A site that mixes exposed charges with aromatic rings poses a chemical problem: a binder must cover the greasy surfaces while giving new partners to the polar groups it takes out of water. Here the target was a YdhG-like domain-containing protein, the site comprised an acidic helix and nearby strands and loops, and the binder was a nanobody. All structures and outcomes below came from computation, and no affinity was measured.

Target sequence: MTVVDDYISEFPEQTQSIMQQMRTIIHQEAPGVKEKISYGMPTFFTNGNLVHFAGYKKHIGFYPAPSAISQFEDQLKEYKYAKGSVQFPLNQPIPYDLIRKMVQFRVKESDL

Starting nanobody: EVQLVESGGGLVQAGGSLRLSCVASGITIRNGYLAWYRQPPGNERDWVATILRSKTFYADSVKGRFTVSRDNAKNTLYLQMNSLEPEDTATYYCWDGDRDIWGQGTLVTVSS

The two are predicted to dock like this:
Amino acid sequence: MTVVDDYISEFPEQTQSIMQQMRTIIHQEAPGVKEKISYGMPTFFTNGNLVHFAGYKKHIGFYPAPSAISQFEDQLKEYKYAKGSVQFPLNQPIPYDLIRKMVQFRVKESDL
Amino acid sequence: EVQLVESGGGLVQAGGSLRLSCVASGITIRNGYLAWYRQPPGNERDWVATILRSKTFYADSVKGRFTVSRDNAKNTLYLQMNSLEPEDTATYYCWDGDRDIWGQGTLVTVSS
Repeated sequence: MTVVDDYISEFPEQTQSIMQQMRTIIHQEAPGVKEKISYGMPTFFTNGNLVHFAGYKKHIGFYPAPSAISQFEDQLKEYKYAKGSVQFPLNQPIPYDLIRKMVQFRVKESDL
Repeated sequence: EVQLVESGGGLVQAGGSLRLSCVASGITIRNGYLAWYRQPPGNERDWVATILRSKTFYADSVKGRFTVSRDNAKNTLYLQMNSLEPEDTATYYCWDGDRDIWGQGTLVTVSS
């Protein structure tokens, strides 16, 4: 059991399923990425932090860094987003393909 | 009305200890998602520690020195801070992650 497993286990089943799918996507796109809790949330890192996600009552927070938010802004218009974060509501389909593309971008940017 | 009220801040010498309290009203903290953050003078708010239902998580800078806990009977979140360093000087905030509610903060000053 990892510290990220401990974090995920404290959420409702729907949220756990979404977070495990996002975690799978991150590992697929960033082979060898490591996990920790930083900023109070699951953090995926190599030499530096790559992406984070967090569970909330009504949404998932995704933190792909400001560069990815800027790069994908046109595709984020339907979501609440800020400089380095975007919210994906739990009552709507989670855009796994978009998440994958943002992770791929961060991997390229980080020379992983 | 939901409120979080921090207390226990003050002036302490390096190496000393303080216990911060965050009293919740209008909600129960049982099975809650609660955290401590701090804002050093002139800097942004930093994550310190989280109690997520039954699990606790700590920033690397405070691991082994700080302990987060809660008392369900008193509806109070605690932060026990030991081996304080001048770099721990900050206003400490309590946060409810389920409702995105912040307390007003309590100032901790660690003198060298």

In the starting model, the nanobody's CDR2 lay against the helix, with L52, R53, S54 and K55 gathered around target E10 and binder F57 reaching target V3, D6, Y7 and I37. Framework W47 covered the target stretch from I37 to G40, while Y33 of CDR1 and W95 of CDR3 rested on target Y56. Each trial modified the best design so far, called the working design, and was judged against it.

Trial 1 made Y33E/G97I, which was predicted to help binding greatly. In CDR3, glycine had only grazed target Y56, whereas isoleucine supplied a hydrocarbon side chain to lie against it. Binder position 33, now glutamate, moved from target Y56 to F11, and binder R53 and K55 gained hydrogen bonds to the helix. Covering both aromatic residues plausibly helped, although neither substitution was tested alone. The pair entered the working design.

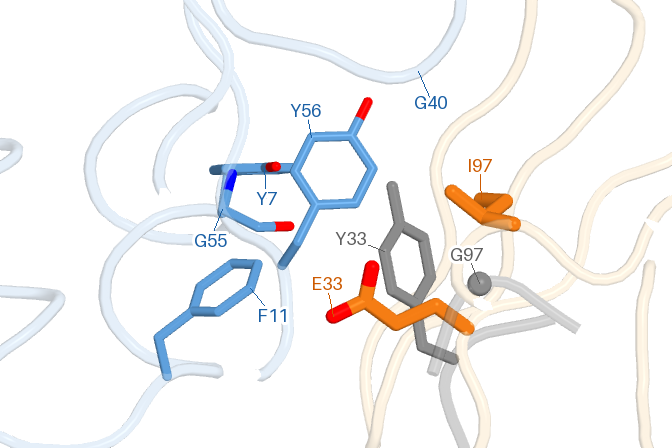
Y33E/G97I is shown with old side chains in gray, new ones in orange, and target residues, including F11 and Y56, in blue. Each close-up shows one of several predicted models, with close polar atoms joined by dashes; the text follows the consensus of the predictions, so the two can differ.

In trial 2, L52I/I97W appeared highly detrimental to predicted binding. Binder L52 had nestled among target Y7, E10 and F11, and binder I97 against target Y56. Isoleucine branches closer to the backbone than leucine, and tryptophan is much bulkier than isoleucine, so either might have spoiled the fit. The variant could not be placed reliably on the target and was dropped.

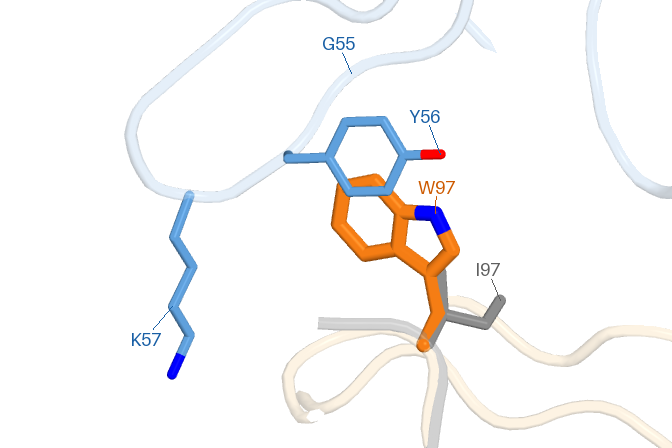
I97W is overlaid on the earlier design's pose, beside target G55, Y56 and K57.

The L52R/D98E variant of trial 3 was expected to bind far worse. D98, in CDR3, had touched target K57 and hydrogen-bonded to its backbone. Glutamate kept the charge but lengthened the reach, while arginine put a charge where leucine had met aromatic rings. No dependable pose emerged to show which mattered.

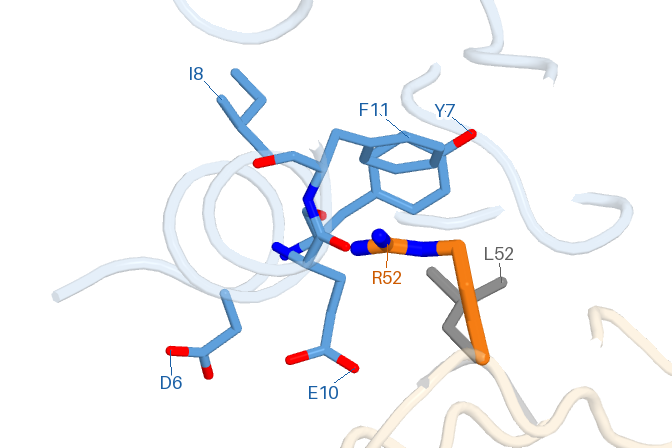
L52R is superimposed on the earlier pose, near target Y7, E10 and F11.

For trial 4, L52R/F57I, the computed effect on binding was strongly unfavorable. Both original CDR2 residues had leaned on target Y7, and binder F57 had also met target D6 and I37. Replacing both may have removed too much hydrophobic support, but the variant's position was too uncertain to confirm this.

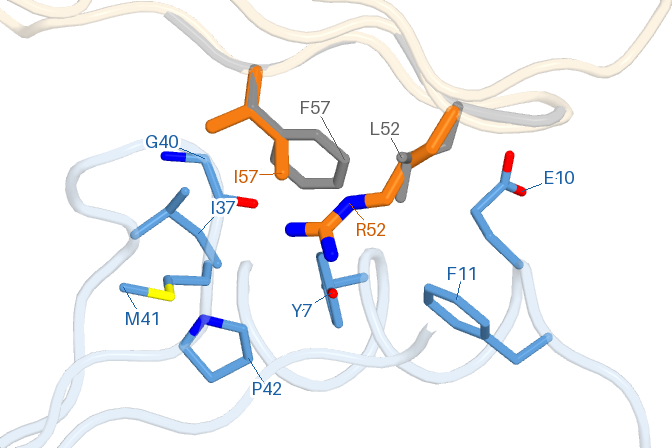
L52R/F57I is laid onto the earlier pose, with target Y7, E10, F11 and I37.

Trial 5 brought T50Y/D98K, which was predicted to hurt binding badly. T50, in CDR2, had just brushed target G40, and there may have been no room for a tyrosine ring. The other substitution turned a negative side chain positive beside target K57, inviting repulsion. Both explanations remained conjecture, since the model settled on no convincing complex.

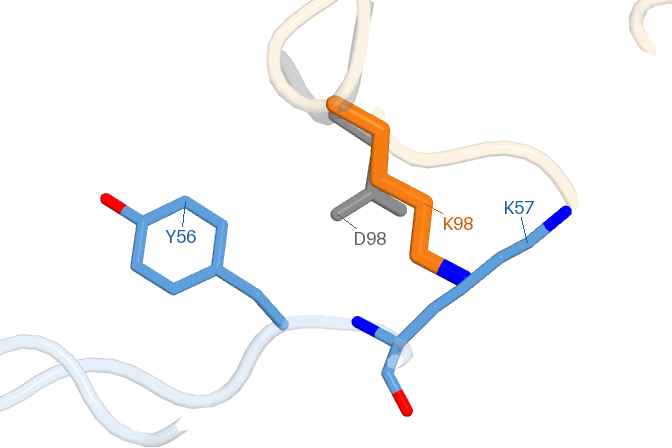
D98K is overlaid on the earlier pose, next to target Y56 and K57.

In trial 6, G32A/E33Y appeared beneficial to modelled binding. The restored CDR1 tyrosine stayed on target F11, as glutamate had, and added a hydrogen bond to the backbone of target E10. At the start it had rested on target Y56, so the same residue could play different roles in different backgrounds. Binder position 32 made no consistent contact before or after, though alanine might have stiffened the loop. Both substitutions were carried forward.

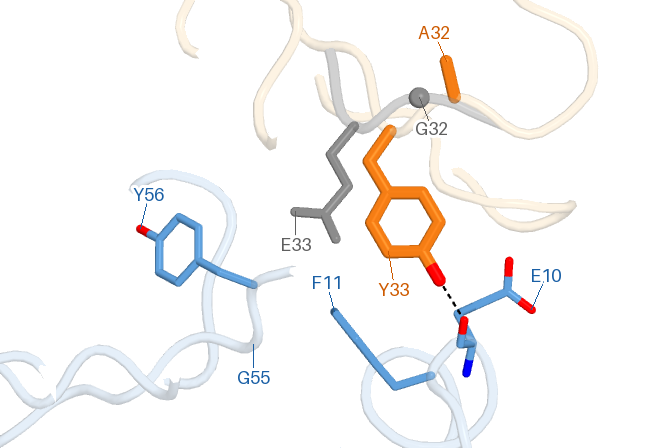
G32A/E33Y is shown with target E10, F11, G55 and Y56.

The S54Y/F57L variant of trial 7 was expected to bind much more weakly, and its placement was unresolved. Binder S54 had hydrogen-bonded to target E10 through both backbone and side chain, a close arrangement that tyrosine would struggle to copy. Leucine also offered less surface than binder F57 had spread across target V3, D6, Y7 and I37. Either loss could have been responsible.

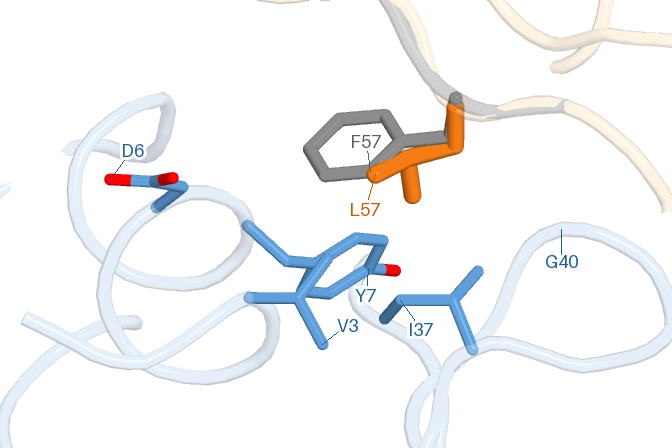
F57L is set in the earlier pose, among target V3, D6, Y7 and I37.

For trial 8, R53K/S54G, the computed effect on binding was about null. Lysine lost the binder arginine's salt bridge to target E10 and its hydrogen bonds to the backbone of S9 and E10, while glycine lost the serine's side-chain bond. Both binder positions still bonded to E10 through their own backbones, which suggested that the main chain did much of the work here. The working design stayed unchanged.

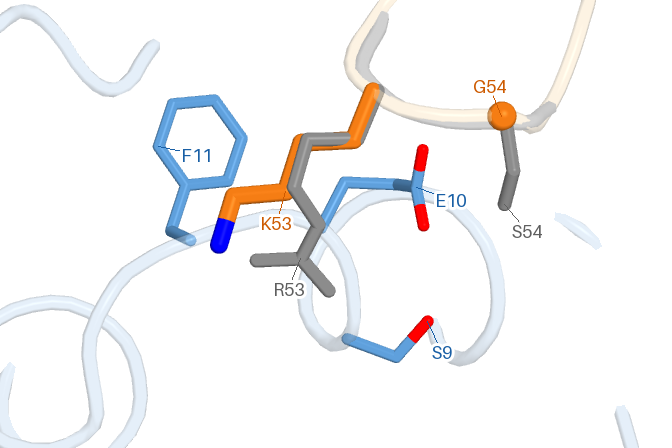
R53K/S54G is shown beside target S9, E10 and F11.

Trial 9 introduced Y33M/D98M, which was predicted to hurt binding severely. Both methionines found contacts, binder M33 with target E10 and F11 and binder M98 with target Y56 and K57, but each gave up a hydrogen bond to the target backbone. Elsewhere, binder L52 lost target F11, binder F57 lost target V3, and the R53 salt bridge disappeared. The added nonpolar contact apparently could not repay these losses.

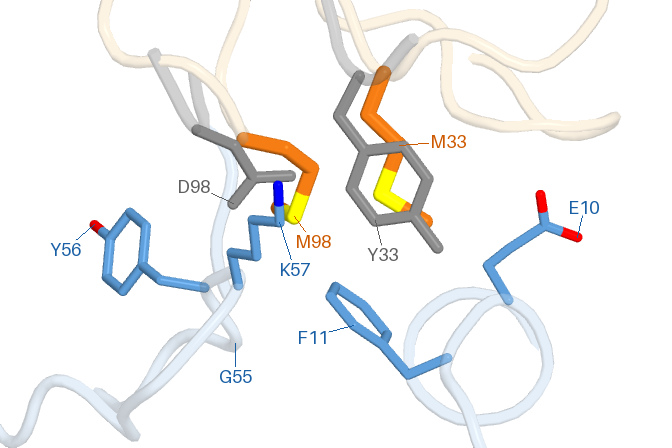
Y33M/D98M is shown with target E10, F11, Y56 and K57.

In trial 10, Y33N/R53P appeared detrimental to predicted binding. The short asparagine scarcely reached target F11 and lacked the tyrosine's hydrogen bond. Proline still touched target E10 but kept none of the arginine's polar contacts, including the backbone bond, as might be expected of a residue with no amide hydrogen to donate.

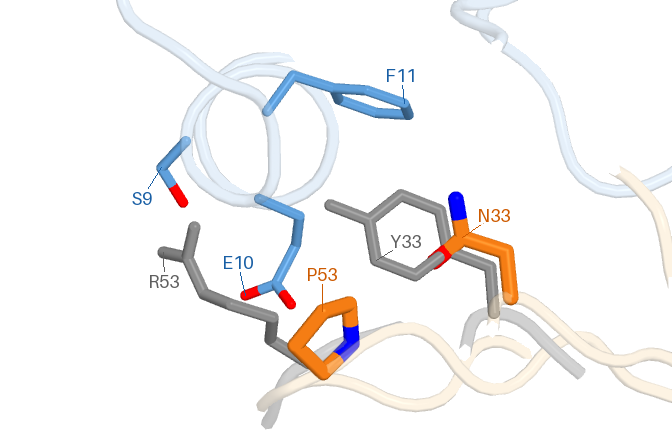
Y33N/R53P is shown near target S9, E10 and F11.

The L52V/K55R variant of trial 11 was expected to bind far worse, with no trustworthy pose. Valine shortened the binder side chain that had reached target Y7, E10 and F11. Arginine preserved the charge of binder K55, which had formed a salt bridge with target D6, but changed its shape. Even conservative substitutions could evidently upset this loop.

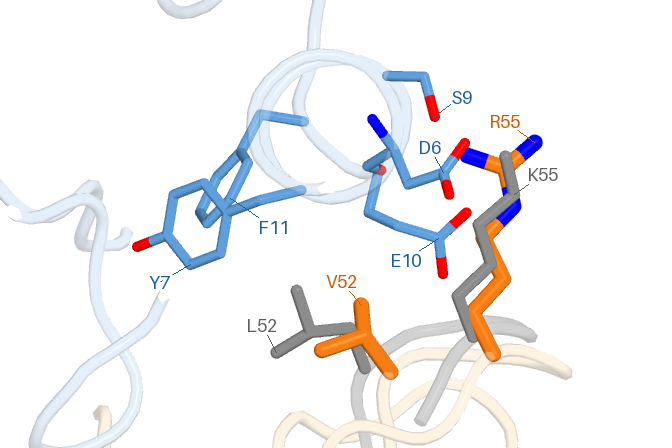
L52V/K55R is superimposed on the earlier pose, with target D6, Y7, E10 and F11.

For trial 12, Y33Q/R53L, the computed effect on binding was favorable. Glutamine kept contact with target F11 and hydrogen-bonded to the backbone of target G55 instead of E10. Leucine surrendered the arginine's side-chain polar contacts yet retained the packing and backbone bond with target E10, echoing trial 8. Binder D98 also gained contact with target Y56. The credit could not be divided, and both substitutions joined the working design.

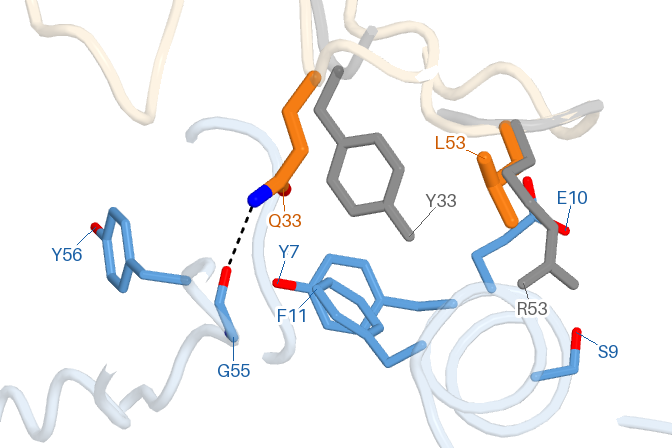
Y33Q/R53L is shown with target E10, F11, G55 and Y56.

Trial 13 tested L52I/S54D, which was predicted to hurt binding greatly. Aspartate placed a negative charge where binder S54 had bonded to the acidic target E10, and isoleucine again reshaped the side chain facing target Y7 and F11. Repulsion and poor fit were both plausible, but there was no reliable structure to inspect.

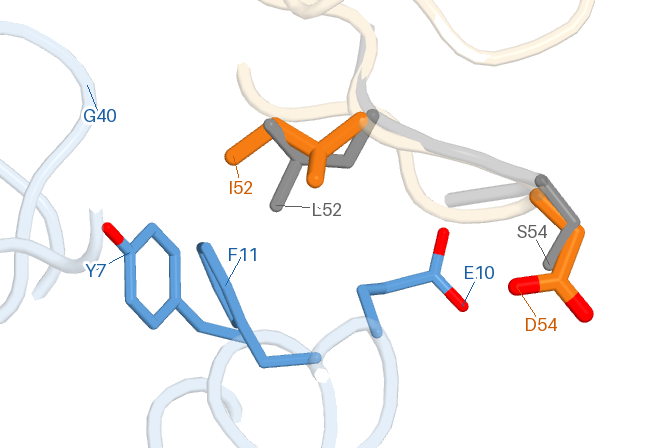
L52I/S54D is laid onto the earlier pose, near target Y7, E10 and F11.

In trial 14, Q33R/K55S appeared harmful to modelled binding. Arginine stayed on target F11 but lost the bond to target G55. Serine added a hydrogen bond to target E10 while forfeiting the lysine's salt bridge to target D6. Binder L52, F57 and D98 also lost touch with target F11, V3 and Y56, respectively, suggesting a wider loosening.

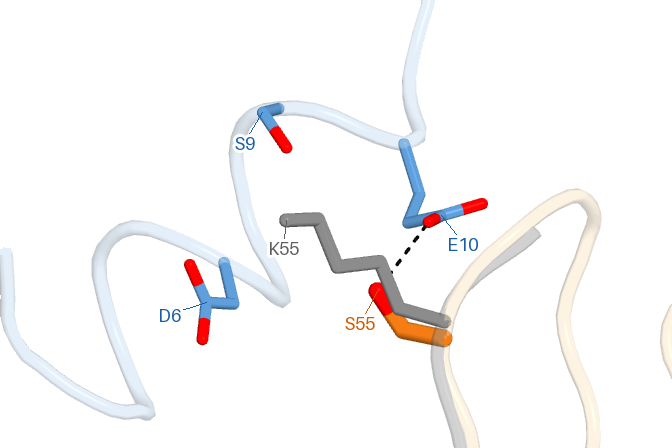
K55S is shown beside target D6, S9 and E10.

The L52R/L53I variant of trial 15 was expected to bind worse. Binder I53 reproduced the leucine's contacts, while binder R52 gained a hydrogen bond to the backbone of target E10, kept F11 and let go of Y7. That lost aromatic contact was the likeliest visible cost. Unlike in trials 3 and 4, the arginine here was accommodated in a definite pose.

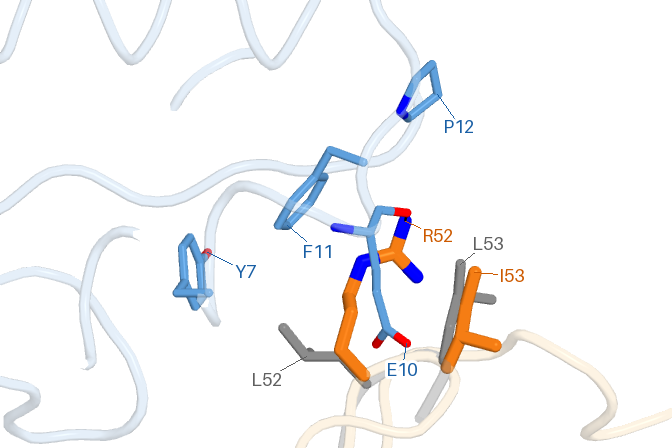
L52R/L53I is shown with target Y7, E10, F11 and P12.

For trial 16, L52N/D98L, the computed effect on binding was sharply unfavorable. A polar amide replaced the binder leucine against target Y7 and F11, and a hydrocarbon replaced the aspartate bonded to the backbone of target K57. Each seemed mismatched to its surroundings, though the new contacts could not be established.

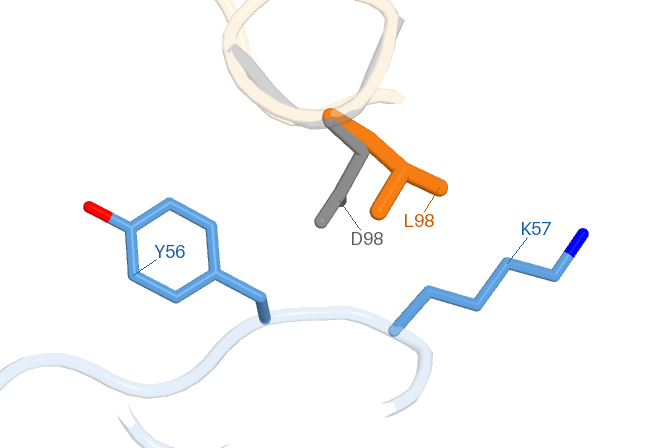
D98L is overlaid on the earlier pose, beside target Y56 and K57.

Trial 17 made T50P/L52Y, which was predicted to hurt binding severely. Proline might have distorted the CDR2 backbone where threonine had skimmed target G40, and tyrosine might have crowded the space among target Y7, E10 and F11. The model found no secure arrangement, and the working design stood.

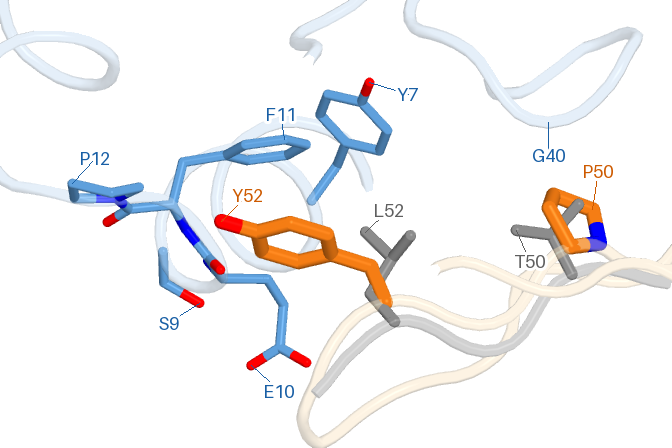
T50P/L52Y is set in the earlier pose, with target Y7, E10, F11 and G40.

The best design overall was therefore the one from trial 12, carrying G32A/Y33Q/R53L/G97I relative to the start. Its interface was modelled with confidence, and its predicted binding was far better than the starting nanobody's.

Final nanobody: EVQLVESGGGLVQAGGSLRLSCVASGITIRNAQLAWYRQPPGNERDWVATILLSKTFYADSVKGRFTVSRDNAKNTLYLQMNSLEPEDTATYYCWDIDRDIWGQGTLVTVSS

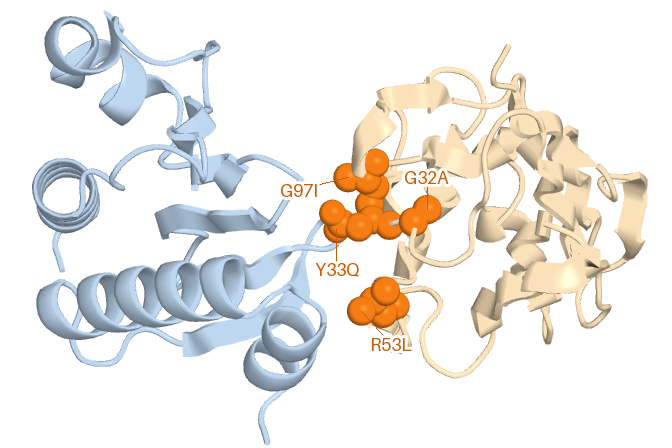
The final complex is shown with the target in pale blue, the binder in pale orange, and side chains that differ from the start as orange spheres.

The predictions favored a binder that combined well-fitted hydrophobic side chains with hydrogen bonds involving backbone. On the nonpolar side, that meant binder L52 against target Y7 and F11, binder F57 across the helix and I37, and binder I97 on target Y56. Binder W47 covered target I37 to G40, but was never varied. On the polar side, it meant the backbone of binder residues 53 to 55 holding target E10, binder K55 pairing with target D6, and binder D98 bonding to the backbone of target K57. Binder position 33 fared best with a side chain that both touched F11 and bonded to the target backbone, as glutamine and tyrosine did. Position 53 accepted arginine, lysine or leucine, and position 54 the small serine or glycine.

The predictions argued against proline at binder position 53, bulk or negative charge at 54, tyrosine or proline at 50, and replacing L52, K55, F57 or D98. Because substitutions always came in pairs, each warning was an inference. The most often repeated concerned L52, since every variant that replaced it was predicted to bind worse.